Client: My target is a DUF427 domain-containing protein from Enterobacterales: MSDLVSASGKPVKIPGPDHPITLTRYPARVVVRAAGQTLADSRNVLILQEATYPPVFYFPREDVNRALLQKNEHVSYCPYKGDCSYFSLVLNGEQEANVAWSYEMPYNAVVAIKDHLAFYPDKVTEIRTEA

The starting nanobody is: EVQLVESGGGVVQPGGSLRLSCAASGFTSSLLGDYWYRQAAGIERELIAAILADGTTRYVDSVKGRFTISRDNSENTMYLQMNSLRAEDTGLYYCARYSIFSSSGSSSRRLVMSWGQGTLVTVSS

Structure prediction before any mutation:
């Protein structure tokens, strides 16, 4: 197996038995609340299951209240998923850094999370489901 | 809410075995996964094993082949069988459950990570 690199020379890896990634549609409404506001409300949520990690809910960007979010300067890189952007919650002059993230140019193995955001459960008030 | 209680920790010689148990109680609408973490002194808590809702197991490389996670749904208990123990396996072992809860009489359900208090494993001669 040859090494894969991105256009910027970063290592790229393909999910497989030693690092599986799966995406499935969550079959119910999911709502994210923070700072007394609804940050996201979707019936089209994806669940990403990666290796040993707990699953992550990804919300289509059109179902996210992006007026409350501001992209910040923090970035990270995943060799399986690509470059990751981060967002702060901003309300009434107060700010909570890095409450959400997005892979804006995801690699092919996870292309379905393009134009989706995920939230840190410990930085929001709740993530809940409703039928 | 789910409450988790670990047991089975203790002192064991290198090369020995221990079986940890994690008894769960309380209400859950849907299980997303069960996990074992460990924390050695001066080190961040490390995820070491997972058993997913469908029963699929996953391990980090440092324990693969030596540790086995399992779950007995009839007893609402998960286990970590630890074989070929080494001094570097010494630490506080936590079980965790990621699940969806509903309050009684509510259609609203919340995603919650529940943690046990930990059980100490010491590997020394």
């Amino acid at each position: 197996m040859s090494d894969l690199v991105s256009a910027s020379g970063k290592p790229v890896k393909i999910p497989g038995p030693d690092h599986p990634i799966t995406l499935t549609r969550y079959p119910a409404r999911v709502v994210v609340r923070a700072a007394g506001q609804t940050l996201a409300d979707s019936r089209n949520v994806l669940i990403l299951q990666e290796a040993t990690y707990p699953p992550v809910f990804y919300f289509p960007r059109e179902d996210v209240n992006r007026a409350l979010l501001q992209k910040n300067e923090h970035v990270s890189y995943c060799p399986y998923k690509g470059d990751c952007s981060y967002f702060s919650l901003v309300l009434n002059g107060e700010q909570e850094a890095n409450v959400a993230w997005s892979y804006e140019m995801p690699y092919n193995a996870v292309v379905a999370i393009k134009d989706h955001l995920a939230f840190y459960p410990d930085k929001v008030t709740e993530i809940r489901t409703e039928a | 809410e789910v409450q988790l209680v670990e047991s089975g920790g203790g002192v064991v010689q290198p090369g020995g075995s221990l079986r940890l148990s994690c008894a769960a109680s309380g209400f859950t609408s849907s299980l997303l996964g069960d996990y074992w973490y460990r924390q050695a002194a001066g080190i961040e808590r490390e995820l070491i094993a997972a058993i997913l809702a469908d029963g699929t197991t996953r391990y980090v490389d440092s324990v693969k082949g030596r540790f086995t996670i399992s779950r007995d749904n009839s007893e609402n208990t998960m286990y970590l069988q630890m074989n070929s123990l080494r001094a570097e396996d010494t630490g506080l072992y936590y079980c965790a459950r990621y699940s969806i809860f509903s309050s009684s009489g509510s259609s609203s359900r919340r995603l919650v990570m529940s943690w046990g208090q930990g059980t100490l494993v010491t590997v020394s001669s």

Where do they meet?

Consultant: The site combines target loop residues, notably Pro20 and Ala51 through Pro55, with strand residues Gln49, Phe57 and Glu126 through Glu130. All three nanobody CDRs and a framework residue meet the loops, while CDR3 also runs along the target's C-terminal strand. Numbering is sequential along each chain, not by an antibody scheme. All structures and outcomes here come from computation, not experiment.

Client: What does Ser108→Arg do in CDR3?

Consultant: It is predicted to diminish binding. Ser108 only grazes target Arg128 and Thr129, and the variant cannot be placed reliably. A positive charge near Arg128 may be unwelcome.

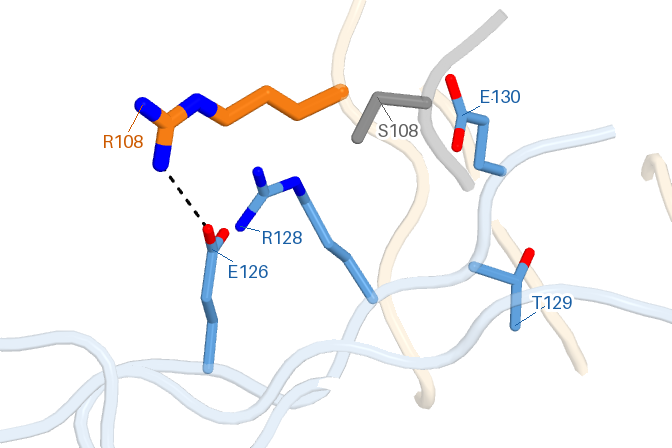
Ser108→Arg, with the old side chain gray, the new one orange, and target Glu126, Arg128, Thr129 and Glu130 blue. Only one of the repeated predictions is pictured each time, with dashes for its possible hydrogen bonds; the text goes by what most predictions agree on, which may be fewer bonds.

Client: And Tyr98→Ile, also in CDR3?

Consultant: Predicted binding is far weaker. Tyr98 rests against target Pro54 and Pro55, and with isoleucine the pose becomes uncertain. Aromatic rings stack well on prolines, and a shorter, branched side chain probably cannot supply that flat face.

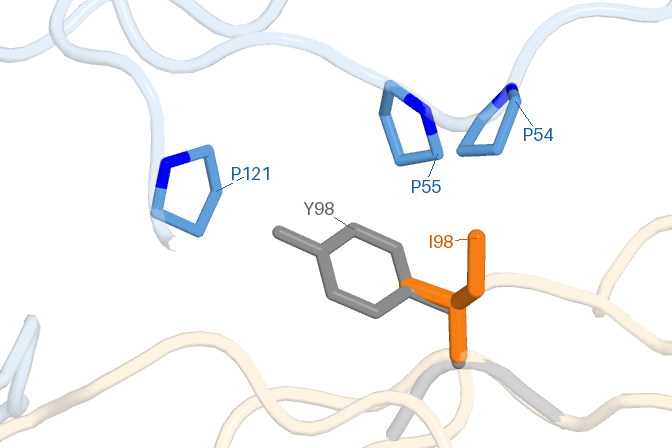
Tyr98→Ile, laid onto the earlier pose, with target Pro54, Pro55 and Pro121.

Client: How about Arg110→Tyr, further along that loop?

Consultant: It underperforms badly in silico. Arg110 has only marginal contact with target Glu126, Ile127 and Arg128, and the variant has no dependable pose, so the contacts do not explain a loss this large.

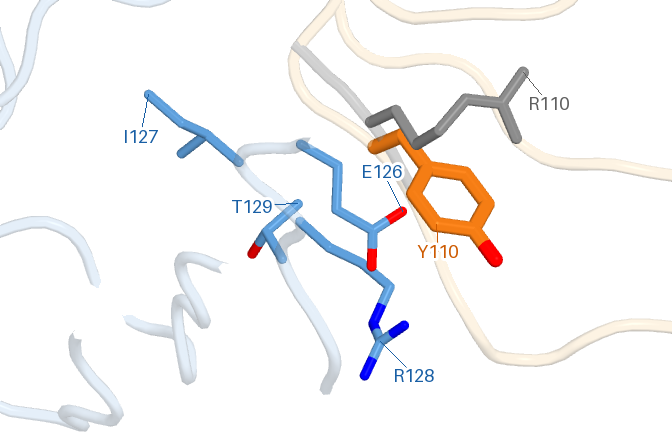
Arg110→Tyr beside target Glu126 through Thr129.

Client: What happens with Ser108→Tyr?

Consultant: It is expected to reduce affinity sharply. The serine's light touch on target Arg128 and Thr129 gives way to an unsettled complex. Since arginine and tyrosine both fare worse, size may matter more here than charge.

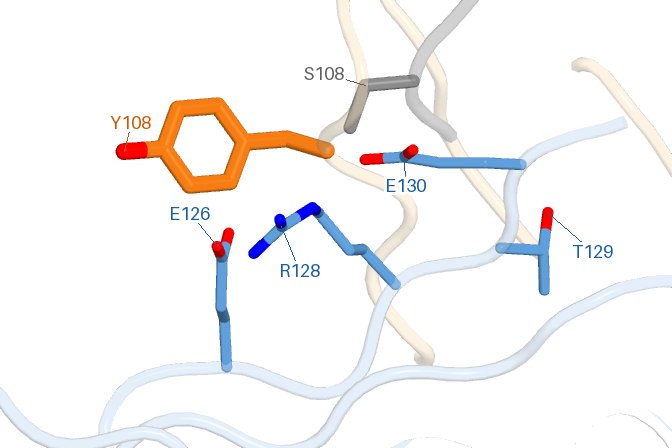
Ser108→Tyr, superimposed on the earlier pose, with target Glu126, Arg128, Thr129 and Glu130.

Client: In CDR2, what about Arg58→Leu?

Consultant: That variant is predicted to bind much more weakly. Arg58 lies across target Pro20, Ala51 and Thr52. Leucine yields no trustworthy placement, perhaps because it lacks arginine's reach and polar tip.

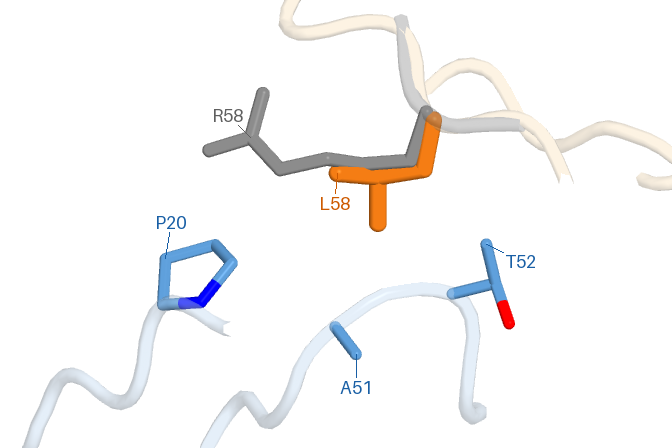
Arg58→Leu, laid onto the earlier pose, with target Pro20, Ala51 and Thr52.

Client: And Arg109→Leu in CDR3?

Consultant: It is predicted to diminish binding greatly. Arg109 forms a backbone-to-backbone hydrogen bond with target Thr129. Leucine could in principle keep that bond, so the contacts do not tell us why the pose becomes unreliable.

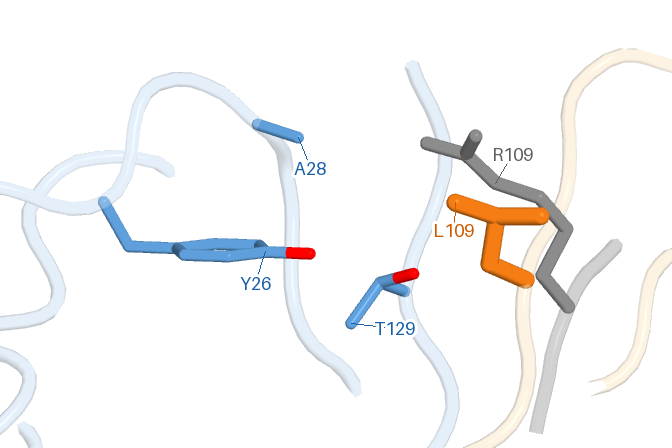
Arg109→Leu with target Tyr26, Ala28 and Thr129.

Client: How does Ile100→Tyr fare in the same loop?

Consultant: Predicted binding is much weaker. Ile100 sits against target Tyr26, while the variant finds no convincing arrangement. The larger, rigid ring may not fit there.

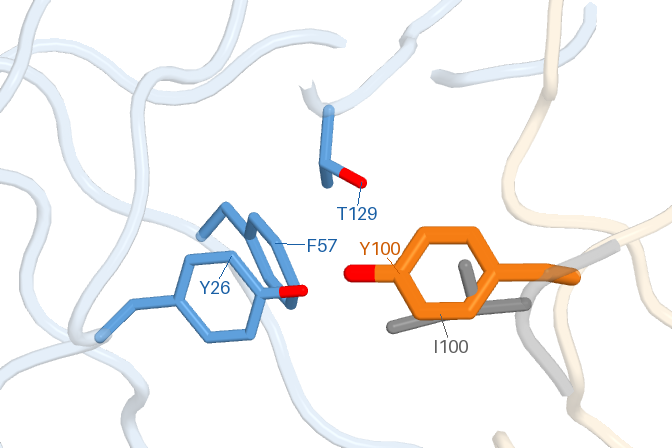
Ile100→Tyr, overlaid on the earlier pose, with target Tyr26, Phe57 and Thr129.

Client: What about Arg58→Asn in CDR2?

Consultant: It underperforms heavily in silico, so the starting design is still the current lead. The fit against target Pro20, Ala51 and Thr52 can no longer be modelled with confidence. Neither hydrophobic leucine nor polar asparagine substitutes, which suggests that arginine's length or its guanidinium group matters.

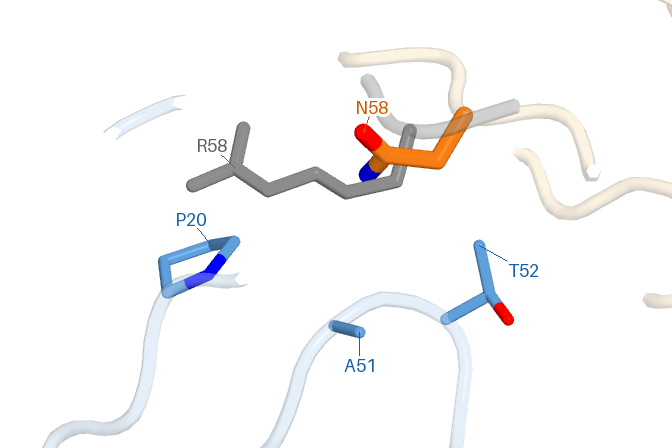
Arg58→Asn with target Pro20, Ala51 and Thr52.

Client: What does Ser103→Asp do in CDR3?

Consultant: It is predicted to boost binding greatly, and this variant becomes the current lead. Ser103 has no consistent partner, whereas aspartate forms a salt bridge with target Arg128. The backbone of binder Ser108 also gains a hydrogen bond to Arg128, although binder Arg110 now brings its own positive charge close to it. The acid plausibly anchors the loop and offsets that repulsion.

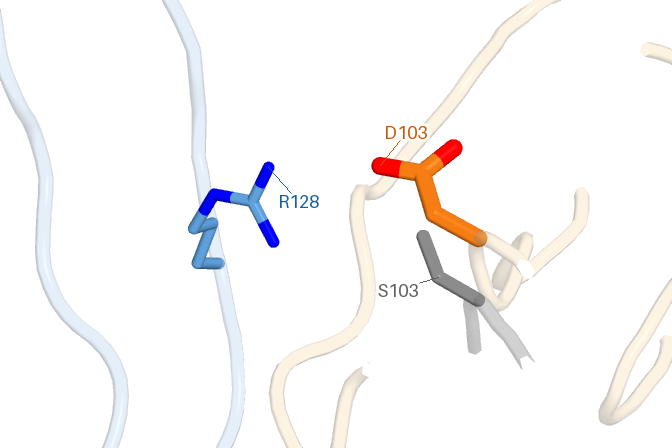
Ser103→Asp with target Arg128.

Client: On that background, what about Ile100→Leu?

Consultant: It is expected to enhance affinity and is carried forward. In the Asp103 design, Ile100 leans on target Thr129. Leucine only brushes target Tyr26 and Thr129, and binder Ser108 loses its backbone bond to Arg128, so the contacts do not account for the gain. Moving the branch point away from the backbone may suit the loop's shape.

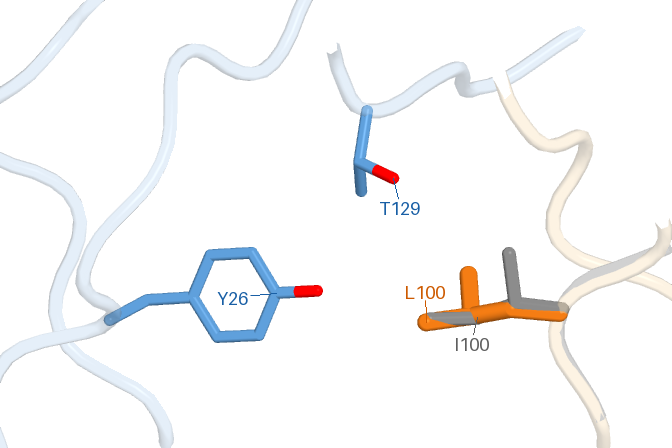
Ile100→Leu with target Tyr26 and Thr129.

Client: And Asp103→Glu?

Consultant: Predicted binding is about the same, so aspartate stays. Its salt bridge with target Arg128 dwindles to a glancing contact with the longer glutamate. A negative charge in the vicinity may be enough.

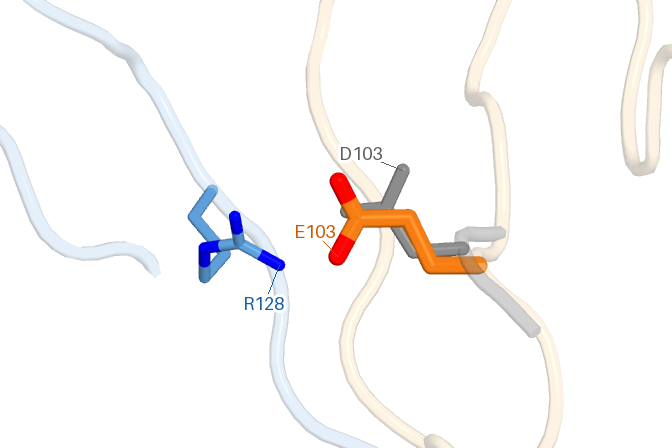
Asp103→Glu with target Arg128.

Client: What does Arg109→Leu do in the current lead?

Consultant: It performs comparably in silico and is not kept. Leucine preserves the backbone hydrogen bond with target Thr129 and adds contact with Thr129 and Ala131, to no evident benefit. The same mutation is very costly in the starting design, so Asp103 and Leu100 together may make the interface more tolerant.

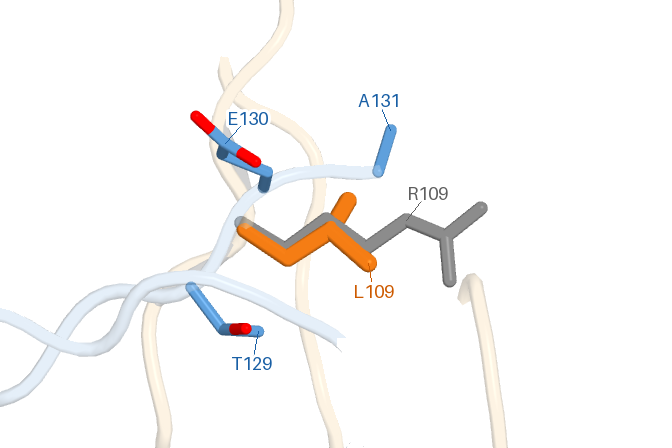
Arg109→Leu with target Thr129, Glu130 and Ala131.

Client: How does the trial of Phe101→Val in CDR3 come out?

Consultant: The variant is predicted to bind more tightly and becomes the current lead. Neither residue keeps any regular contact with the target, so the effect is presumably indirect, perhaps through the conformation of CDR3.

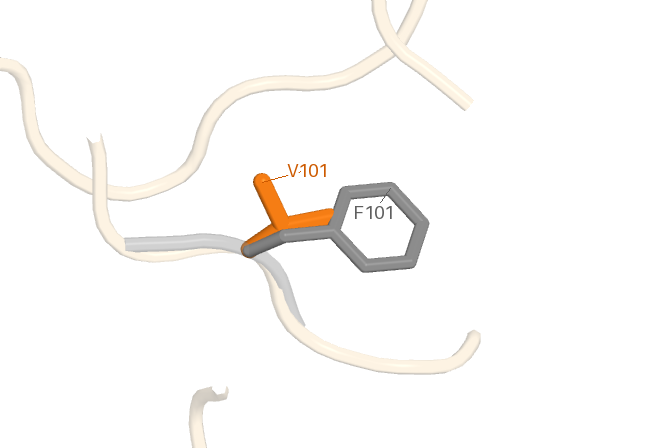
Phe101→Val, with no target residue near enough to draw.

Client: And Ala53→Gly in the binder's CDR2?

Consultant: Expected affinity is essentially unchanged, and alanine stays. Neither residue engages the target steadily, so the methyl group appears to matter little.

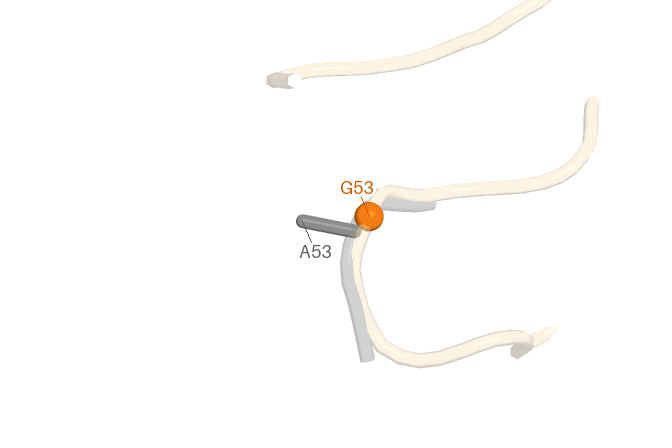
Ala53→Gly, with no target residue within drawing range.

Client: What about its neighbour, Leu52→Tyr?

Consultant: It is predicted to diminish binding severely and is dropped. Binder Leu52 nestles against target Gln49. Tyrosine instead hydrogen-bonds to the backbone of target Ala51 and Thr52, but binder Leu32 loses target Pro55, and binder Ala50 loses target Thr52. The bulky ring probably displaces the surrounding surfaces, costing more than the new bonds return.

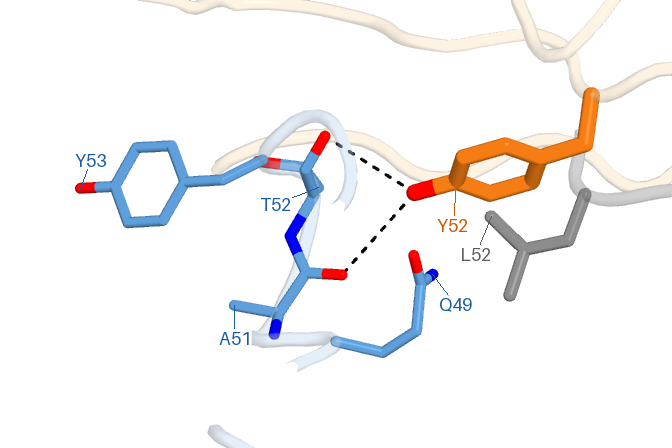
Leu52→Tyr with target Gln49, Ala51, Thr52 and Tyr53.

Client: How does Ala50→Thr fare, also in CDR2?

Consultant: Predicted binding holds level, so alanine remains. Threonine keeps alanine's contact with target Thr52 and adds a hydrogen bond to that residue's backbone. The bond may only repay the cost of stripping water from the hydroxyl.

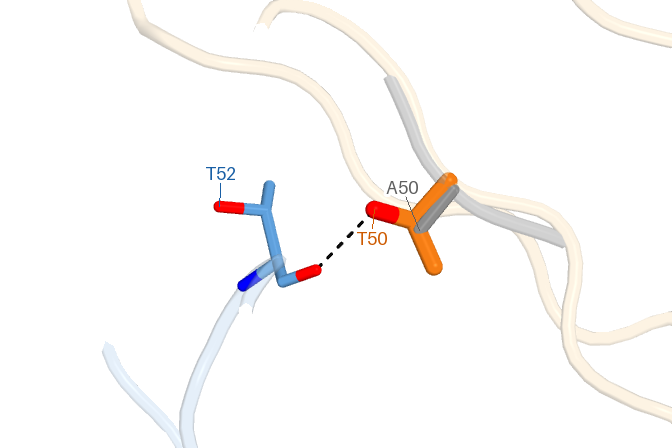
Ala50→Thr with target Thr52.

Client: And Asp103→Glu with Val101 in place?

Consultant: It performs about the same in silico and is not adopted. Here aspartate only skims target Arg128, while glutamate makes the salt bridge, reversing the earlier comparison. Both ties suggest that the charge counts for more than one exact geometry.

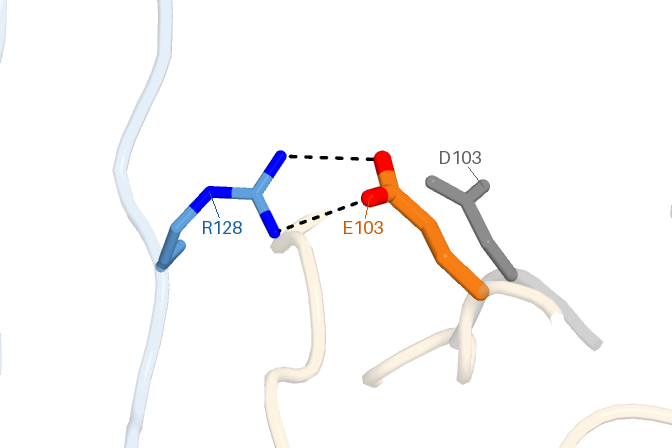
Asp103→Glu beside target Arg128.

Client: Which design ranks highest overall?

Consultant: The one carrying Ile100→Leu/Phe101→Val/Ser103→Asp: EVQLVESGGGVVQPGGSLRLSCAASGFTSSLLGDYWYRQAAGIERELIAAILADGTTRYVDSVKGRFTISRDNSENTMYLQMNSLRAEDTGLYYCARYSLVSDSGSSSRRLVMSWGQGTLVTVSS

It is predicted to bind far more tightly than the start, and its interface is modelled with confidence.

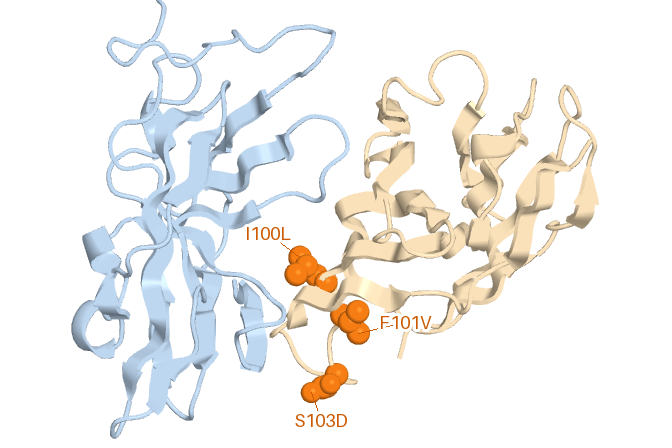
The whole final complex, with the target pale blue, the binder pale orange, and side chains that differ from the start as orange spheres.

Client: So what does this target want from a binder?

Consultant: The predictions favor hydrophobic and aromatic cover for target Pro54 and Pro55, supplied by binder Leu32, Tyr35, Tyr98 and Met113. Of these only Tyr98 is varied, and its ring appears important. Nearby, binder Leu47 and a small residue at 50 meet target Thr52, and binder Leu52 meets target Gln49. The binder's long Arg58 reaches target Pro20 and hydrogen-bonds to the backbone of target Ala51.

Along the strand, binder Arg109 and Leu111 pair through their backbones with target Thr129 and Ile127, and Leu111 also covers target Phe57. Elsewhere in CDR3, the predictions favor either acid at 103 near target Arg128, leucine at 100 against target Thr129, valine at 101, and a small serine at 108, hydrogen-bonded to Arg128.

They argue against tyrosine at binder positions 52, 100, 108 and 110, arginine at 108, isoleucine at 98, and shorter replacements for Arg58. An added hydrogen bond or contact does not by itself improve predicted binding, least of all when existing packing is lost.